Mutating a nanobody against a Burkholderiales XRE family regulator

The target is an XRE family transcriptional regulator from Burkholderiales.

Target sequence: MREKRRATTLTRARAFGQRASDVRVDWFRLLDQLKDEGYSLYDVSFFTEIPKSTLIGYKNGSQPPYHQGLCLVQFWAEATGNGIADVPTVNQFSFMA

Starting nanobody, numbered sequentially rather than by an antibody scheme: QVQLVESGGGLVQAGGSLRLSCAASGYISSFNIDGWFRQAPGKEREGVAAMFNSDGRLLYADSVKGRFTISRDKGKNTVYLQMDSLKPEDTATYYCAAITRSSGGGAVFHWGQGTQVTVSS

Here is the predicted structure of the unmutated complex.
Amino acid sequence: MREKRRATTLTRARAFGQRASDVRVDWFRLLDQLKDEGYSLYDVSFFTEIPKSTLIGYKNGSQPPYHQGLCLVQFWAEATGNGIADVPTVNQFSFMA
Amino acid sequence: QVQLVESGGGLVQAGGSLRLSCAASGYISSFNIDGWFRQAPGKEREGVAAMFNSDGRLLYADSVKGRFTISRDKGKNTVYLQMDSLKPEDTATYYCAAITRSSGGGAVFHWGQGTQVTVSS
Repeated sequence: MREKRRATTLTRARAFGQRASDVRVDWFRLLDQLKDEGYSLYDVSFFTEIPKSTLIGYKNGSQPPYHQGLCLVQFWAEATGNGIADVPTVNQFSFMA
Repeated sequence: QVQLVESGGGLVQAGGSLRLSCAASGYISSFNIDGWFRQAPGKEREGVAAMFNSDGRLLYADSVKGRFTISRDKGKNTVYLQMDSLKPEDTATYYCAAITRSSGGGAVFHWGQGTQVTVSS
């Protein structure tokens, strides 16, 4: 797990001026939602052309490069029937104890 | 209720060809993704080919690129897998799959019963 101390501090500094860049995709929850819909990591790997071992890394906190992240969000939206705006996000305003 | 029925499997010599069909029947809404998967005994299920309905994008497993072609009958709910230059390692049960949207907005994953493809050397 990556240290989140810097992100929490930045989120508080931006309380009135929230930007889209302060909200990040929750890759663990995105992949977990796909699993709950019946997609194994083998299935996700096939549909996104991302190696399964790489997807495991994303579940564990590694950040996808932009193009793979886009593919994952697009596949998630197609596969679940959700809009892209419904993608799981990490709320940077939550206080970390 | 959606029912998927595969046909076209069988025994074929290496280098031969087969064409699999997947007919959808029953209540049909829109399909988000149509695909073909396969599973050999003792192995994990693997994706073979897929078609995305949003943009018509096609995907193939690296092991079948250039040999297999997924297509759809534009006027019917039938998806095909043309398999050329078949190899013994293509031996598996082939399943068609469709992903549809439920009335509640979630996905519903549908599978056919499978058709056996056996490629002899």

All structures and binding outcomes here are computational estimates, and none has been measured.

The first variant, p.Asn32His + p.Ile33Lys + p.Phe52Trp, is computed to be unfavorable relative to the starting design. It brings an imidazole and a positive charge into CDR1 and enlarges an aromatic ring in CDR2. Neither nanobody can be placed reliably on the target, so contacts cannot explain the difference. The starting design remains the incumbent, the best so far and the base for further mutation.

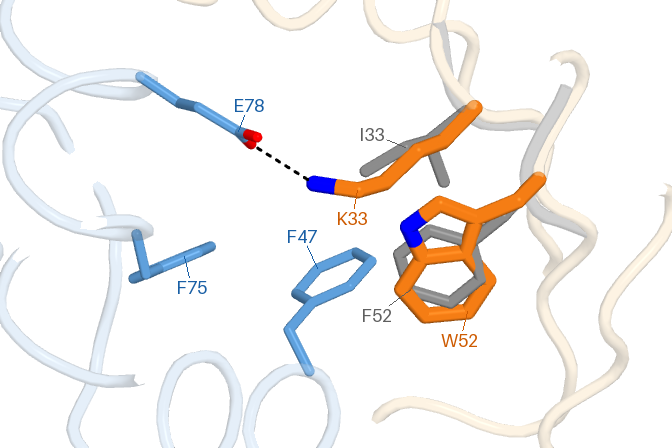
The p.Ile33Lys and p.Phe52Trp mutations, with the old binder laid onto the new pose, old side chains in gray, new ones in orange, and target Phe47, Phe75 and Glu78 in blue. In every panel, a dashed line is a polar contact in that particular model; the text goes by what most predictions agree on, which may be fewer bonds.

The combination p.Ser54Arg + p.Leu59Ile + p.Val108His is predicted to improve binding greatly, and it becomes the incumbent. A well-defined complex now emerges. In CDR2, Ile59 rests against target Phe46, Phe47 and Glu49, while Arg54 just reaches target Glu78. His108, in CDR3, has no consistent partner. A branched hydrocarbon suits the two phenyl rings, but the mutations arrive together and none can take sole credit.

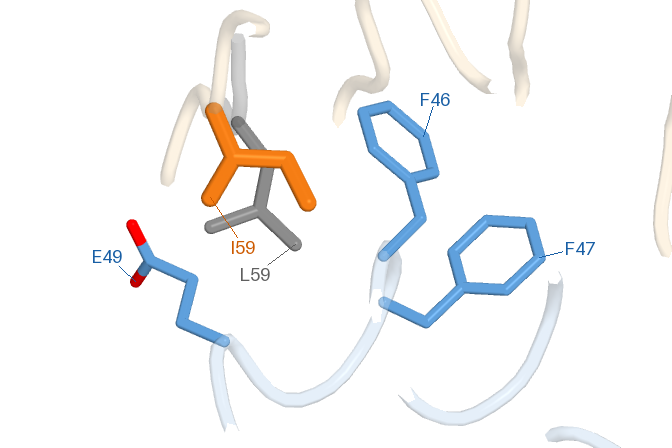
The p.Leu59Ile mutation beside target Phe46, Phe47 and Glu49.

In CDR3, p.Ala107Leu is expected to hurt badly. The incumbent's Ala107 lies against target Thr80, and their backbones share a hydrogen bond. With leucine, the nanobody has no dependable placement. Such a bond requires the main chains to approach closely, which may leave little room for anything larger than a methyl group. Alanine stays.

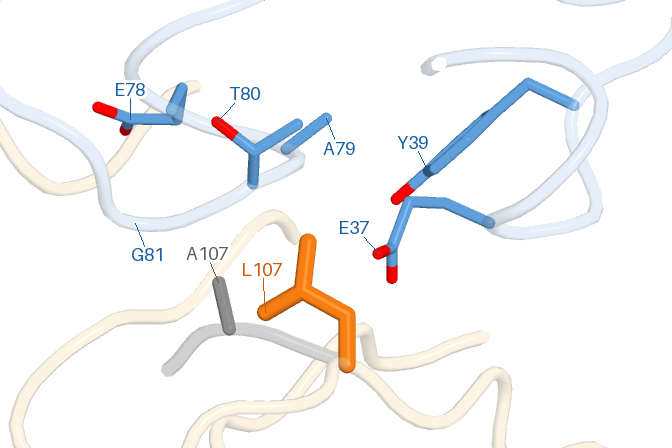
The p.Ala107Leu mutation with target Glu37, Tyr39 and Glu78 through Gly81.

A nanobody carrying p.Phe52Val is much less likely to bind, by the model. Phe52 in CDR2 leans on target Phe47, whereas the valine variant yields no trustworthy complex. Valine is also hydrophobic, so the result suggests that the reach and flat face of the phenyl ring matter.

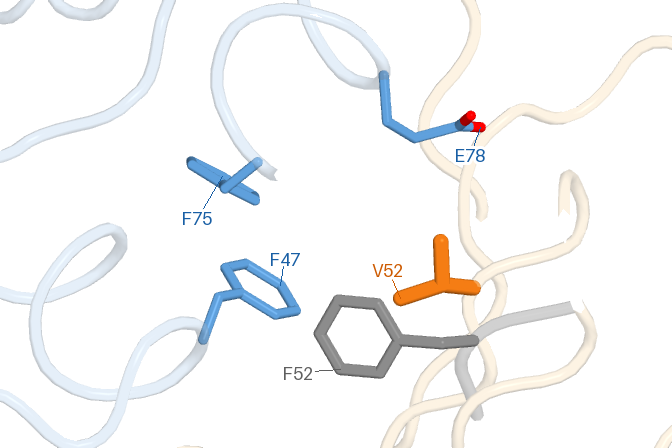
The p.Phe52Val mutation near target Phe47, Phe75 and Glu78.

Together, p.Ile59Trp + p.Ile99Phe + p.Gly106Glu are computed to be strongly unfavorable. In the incumbent, Ile59 covers target Phe46, Phe47 and Glu49. In CDR3, Ile99 nestles against target Tyr39, Phe75 and Ala79, and Gly106 grazes target Thr80 and Gly81. The variant's position on the target is uncertain. Larger rings could crowd the interface, and glutamate could be repelled by the acidic surface, but these effects cannot be separated.

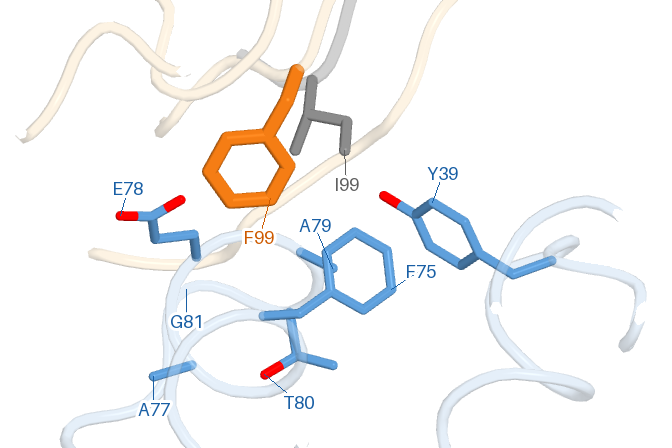
The p.Ile99Phe mutation, with the variant laid onto the earlier design's pose, among target residues including Tyr39, Phe75 and Ala79.

The CDR2 mutation p.Ala50Gln is predicted to impair binding severely. Ala50 tucks against target Phe46 and Phe47, and with glutamine no clear binding arrangement is found. The likely lesson is that a small residue can mark a tight space, where a longer side chain has nowhere to go. The incumbent is unchanged.

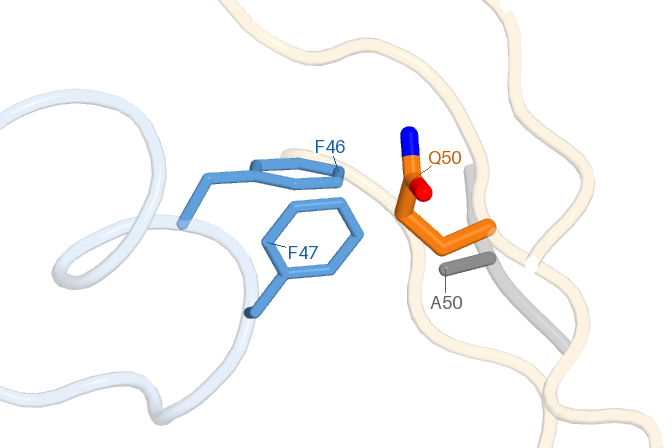
The p.Ala50Gln mutation next to target Phe46 and Phe47.

Introducing p.Phe52Lys is expected to hurt a great deal. It removes the CDR2 ring that meets target Phe47, and the modelled complex becomes unreliable. Lysine has the length that valine lacks, but it is flexible and charged. Both substitutions give up the aromatic surface, which is the simplest shared explanation.

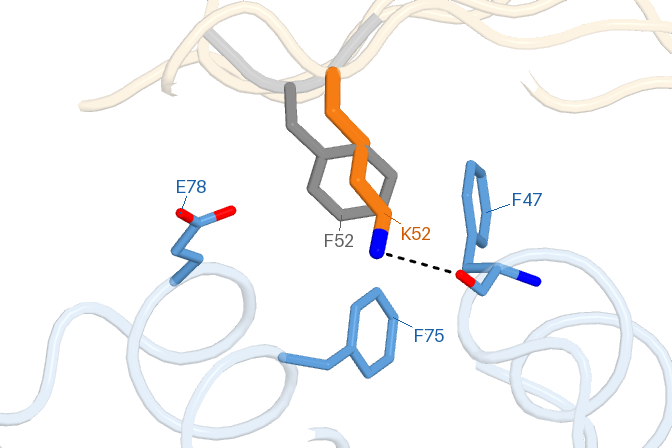
The p.Phe52Lys mutation with target Phe47, Phe75 and Glu78.

In CDR3, p.Gly106Arg is computed to be favorable. Glycine only brushes target Thr80 and Gly81, while arginine forms a salt bridge with target Glu37. A long, positively charged side chain can reach a carboxylate that glycine cannot, and this plausibly accounts for the gain. Arg106 is carried forward in the new incumbent.

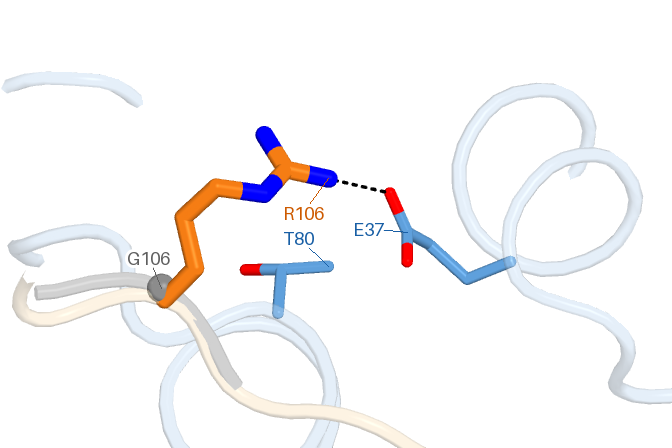
The p.Gly106Arg mutation with target Glu37 and Thr80.

With p.Ile33Leu + p.Ile59Ala + p.Phe109Ser, the nanobody is far less likely to bind, by the model. All three original residues contact target Phe47. In addition, Ile33 in CDR1 meets target Phe75, Ile59 meets target Phe46 and Glu49, and Phe109 in CDR3 meets target Tyr39. The variant cannot be positioned with confidence. Reshaping or shrinking so much nonpolar surface probably undermines the shared patch, though no single mutation can be blamed.

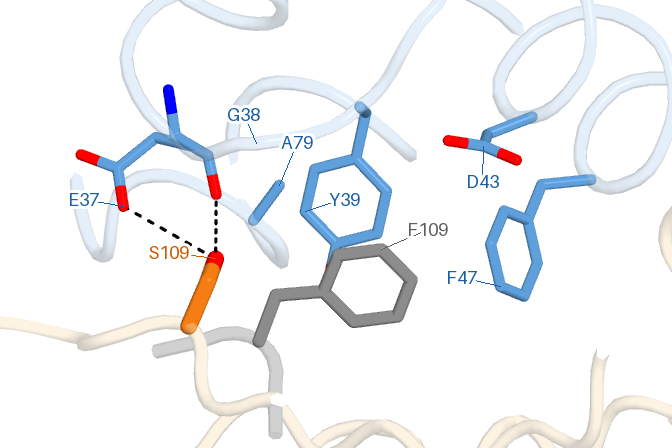
The p.Phe109Ser mutation among target residues including Tyr39, Asp43 and Phe47.

The variant p.Arg57Pro is predicted to impair binding sharply. Arg57 in CDR2 makes only glancing contact with target Phe47 and Glu49, yet proline leaves the complex poorly defined. Those light contacts hardly explain so large an effect. Proline removes a positive charge, restricts the backbone and lacks an amide hydrogen, so it may disturb both the local electrostatics and the shape of CDR2.

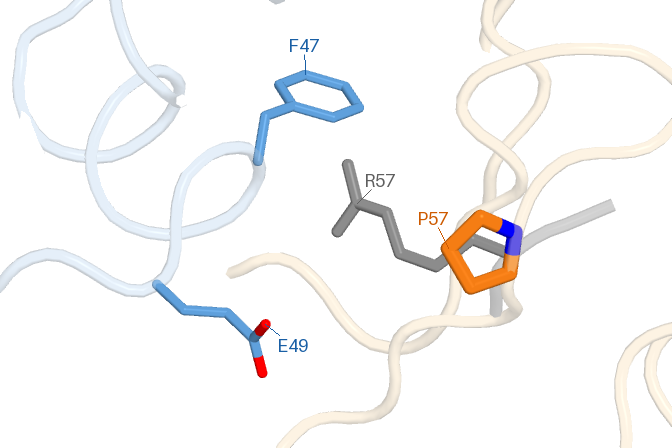
The p.Arg57Pro mutation near target Phe47 and Glu49, with the variant laid onto the earlier design's pose.

Also in CDR2, p.Arg54Lys is computed to be highly unfavorable. In the current incumbent, Arg54 forms a salt bridge with target Glu78, but lysine scarcely reaches that residue. Keeping the charge appears to be insufficient. Arginine is longer, and its guanidinium group offers more ways to hydrogen-bond with a carboxylate. Arg54 is retained.

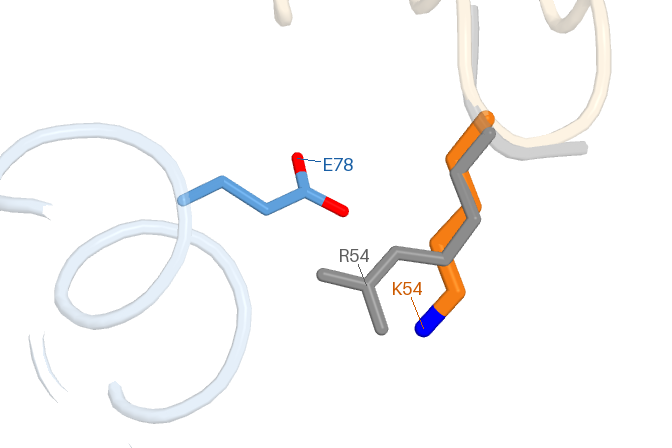
The p.Arg54Lys mutation beside target Glu78.

On its own, p.Ile59Met is expected to hurt considerably. The fit of Ile59 against target Phe46, Phe47 and Glu49 gives way to an uncertain complex. Methionine is nonpolar and similar in size, but unbranched and more flexible, so isoleucine's compact shape may be what counts. The tryptophan and alanine variants agree with this reading, although both carry other mutations.

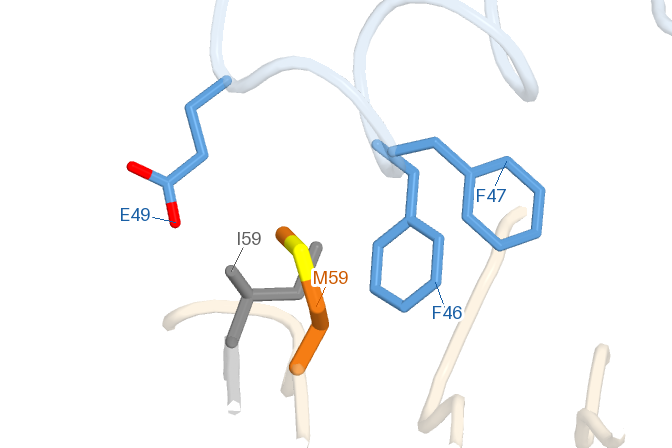
The p.Ile59Met mutation with target Phe46, Phe47 and Glu49.

The CDR3 mutation p.Phe109Ile is predicted to improve binding. Phenylalanine contacts target Tyr39 and Phe47, and isoleucine keeps only the Tyr39 contact. Next door, however, binder His108 gains a hydrogen bond to target Glu37. The smaller, still hydrophobic side chain may let the loop settle differently, which is a reason to inspect a mutation's neighbors too. This variant becomes the incumbent.

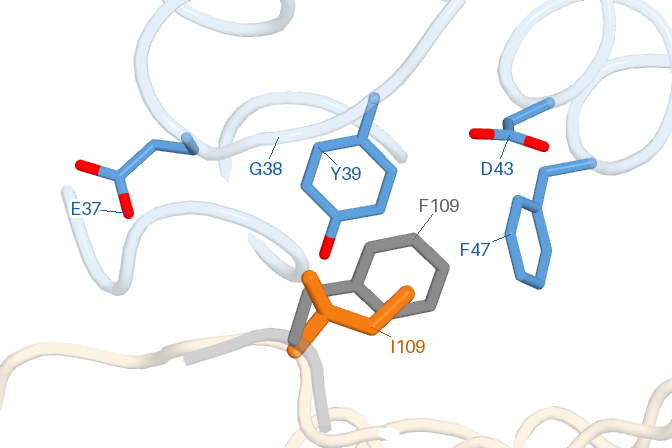
The p.Phe109Ile mutation among target residues including Glu37, Tyr39 and Phe47.

By the model, p.Ala50Tyr makes the nanobody much less likely to bind. Where Ala50 fits against target Phe46 and Phe47, tyrosine produces no convincing arrangement. Aromatic rings often pair well, but only when there is room. Tyrosine and glutamine differ chemically and both far exceed alanine in size, which points to crowding.

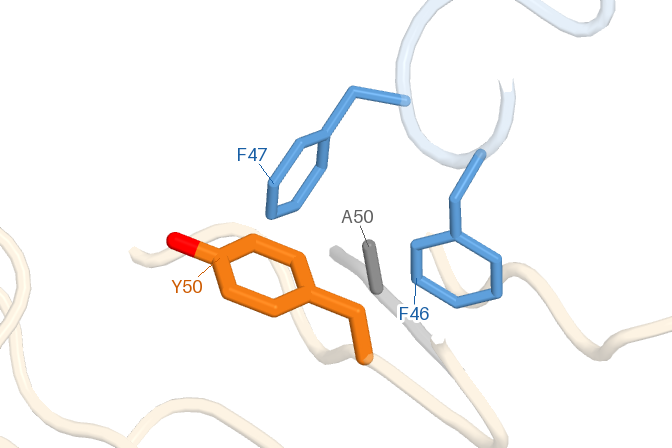
The p.Ala50Tyr mutation beside target Phe46 and Phe47.

In CDR1, p.Asn32Pro is computed to be very unfavorable. Asn32 hydrogen-bonds to the backbone of target Glu78. Proline still lies against that residue but cannot donate a hydrogen bond. The bond between binder His108 and target Glu37 also disappears, suggesting that the disturbance extends to CDR3. Asparagine stays.

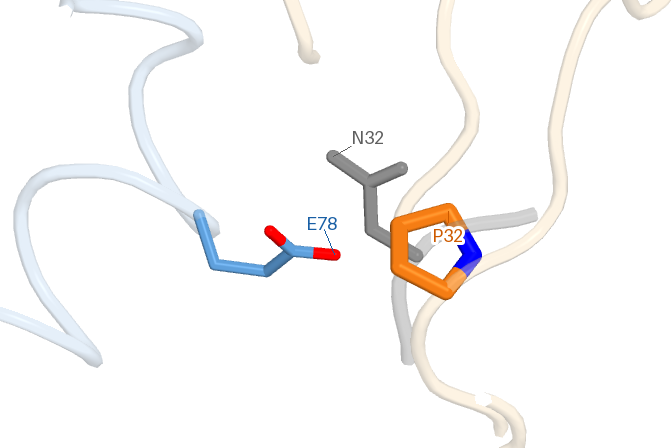
The p.Asn32Pro mutation next to target Glu78.

The CDR3 combination p.Arg101His + p.Arg106Thr + p.Ala107Gln is predicted to impair binding greatly. Arg101 rests on target Gly81, and Arg106 in this incumbent only skims target Thr80, Gly81 and Asn82, without its earlier salt bridge. Neither replacement holds a consistent contact. Gln107 meets target Gly81 but loses alanine's backbone bond and packing with target Thr80. That loss echoes the leucine result, though removing two positive charges may also contribute.

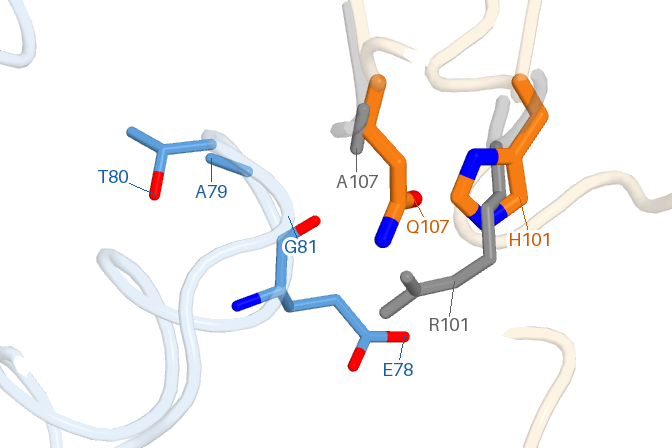
The p.Ala107Gln and p.Arg101His mutations with target Glu78, Ala79, Thr80 and Gly81.

The variant p.Ile33Val is expected to hurt substantially. Ile33 in CDR1 spans target Phe47 and Phe75, and with valine the nanobody's placement becomes doubtful. Valine keeps the branching and is just one carbon smaller, so isoleucine's full length may be needed to fill the space by these rings.

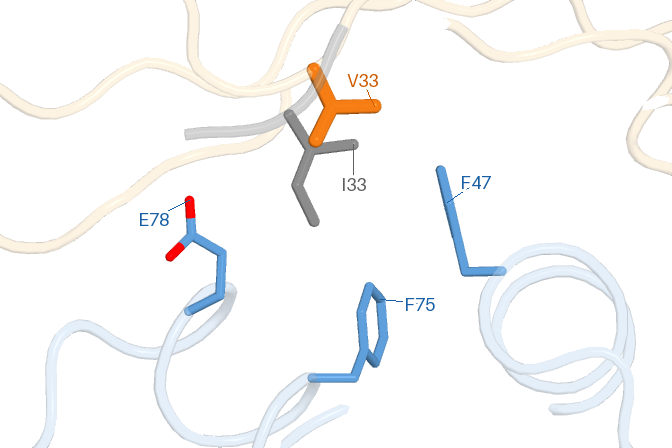
The p.Ile33Val mutation near target Phe47, Phe75 and Glu78.

With p.Ala107Ser, binding is far less likely, by the model. Serine stays against target Thr80 and hydrogen-bonds to the backbone of target Glu78. However, the main-chain bond to Thr80 is lost, as is the bond from binder His108 to target Glu37. A new hydrogen bond need not repay those it displaces. Alongside leucine and glutamine, serine suggests that even a small addition to alanine shifts this part of CDR3.

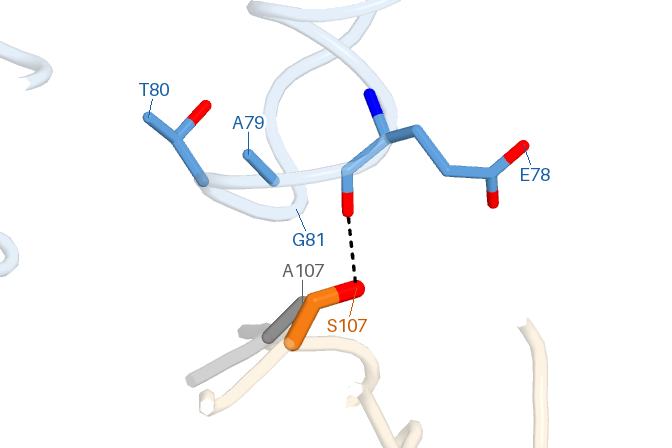
The p.Ala107Ser mutation with target Glu78 through Gly81.

In CDR2, p.Phe52Leu is computed to be strongly unfavorable. Without the phenyl ring that meets target Phe47, no reliable complex forms in the prediction. Leucine preserves much of the hydrophobic bulk but fares poorly, like valine and lysine, which strengthens the inference that ring shape matters here. The incumbent stands.

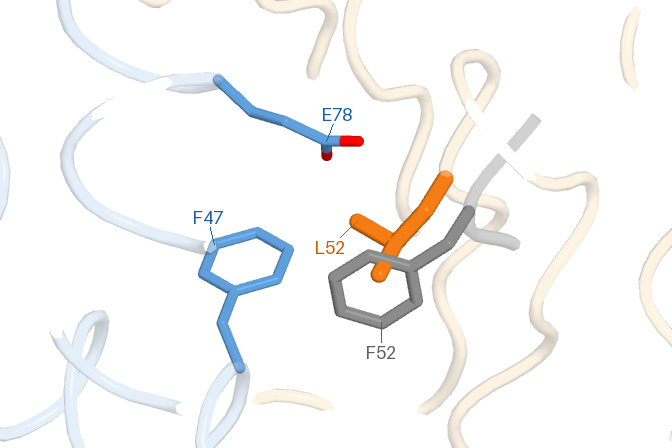
The p.Phe52Leu mutation beside target Phe47 and Glu78.

The best design overall carries p.Ser54Arg + p.Leu59Ile + p.Gly106Arg + p.Val108His + p.Phe109Ile. It has a confidently predicted interface and, by the model, is far more likely to bind than the starting nanobody.

Final sequence: QVQLVESGGGLVQAGGSLRLSCAASGYISSFNIDGWFRQAPGKEREGVAAMFNRDGRLIYADSVKGRFTISRDKGKNTVYLQMDSLKPEDTATYYCAAITRSSGGRAHIHWGQGTQVTVSS

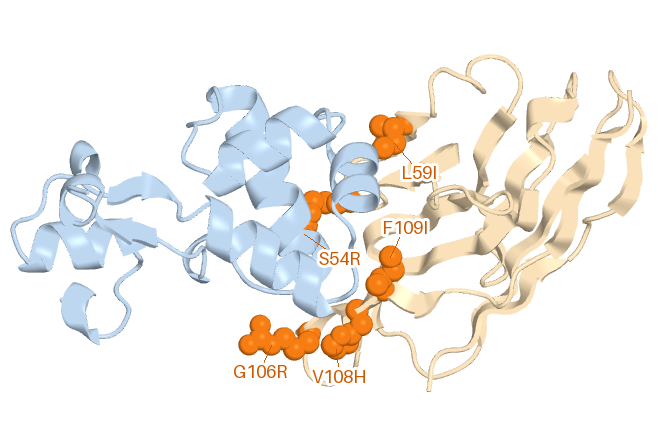
The whole final complex, with the target in pale blue, the binder in pale orange and the side chains that differ from the start as orange spheres.

The predictions favor a binder that fits closely around the target's aromatic patch of Tyr39, Phe46, Phe47 and Phe75. Target Phe47 is the hub, contacted by binder Ile33, Ala50, Phe52, Ile59, Ile99 and framework Phe37. Among the residues tried, the preference is for isoleucine at binder positions 33 and 59, a small alanine at 50 and a phenyl ring at 52. At 109, facing target Tyr39, isoleucine is preferred to phenylalanine.

Around this core, the favored design answers the target's acidic residues with arginines and hydrogen bonds. Binder Arg54, Arg57 and framework Arg45 form salt bridges with target Glu78, Glu49 and Asp43, respectively, although the framework contacts are untested by mutation. Binder His108 bonds to target Glu37, while binder Asn32 and Ala107 hold the target backbone at Glu78 and Thr80. Arginine is also favored over glycine at binder position 106, though its salt bridge does not persist.

The predictions argue against adding bulk at binder positions 50 and 107, placing proline at 32 or 57, and removing the ring at 52. They also disfavor several seemingly conservative swaps, namely valine at 33, lysine at 54 and methionine at 59. Against this target, side-chain shape and reach appear to matter as much as charge or hydrophobicity.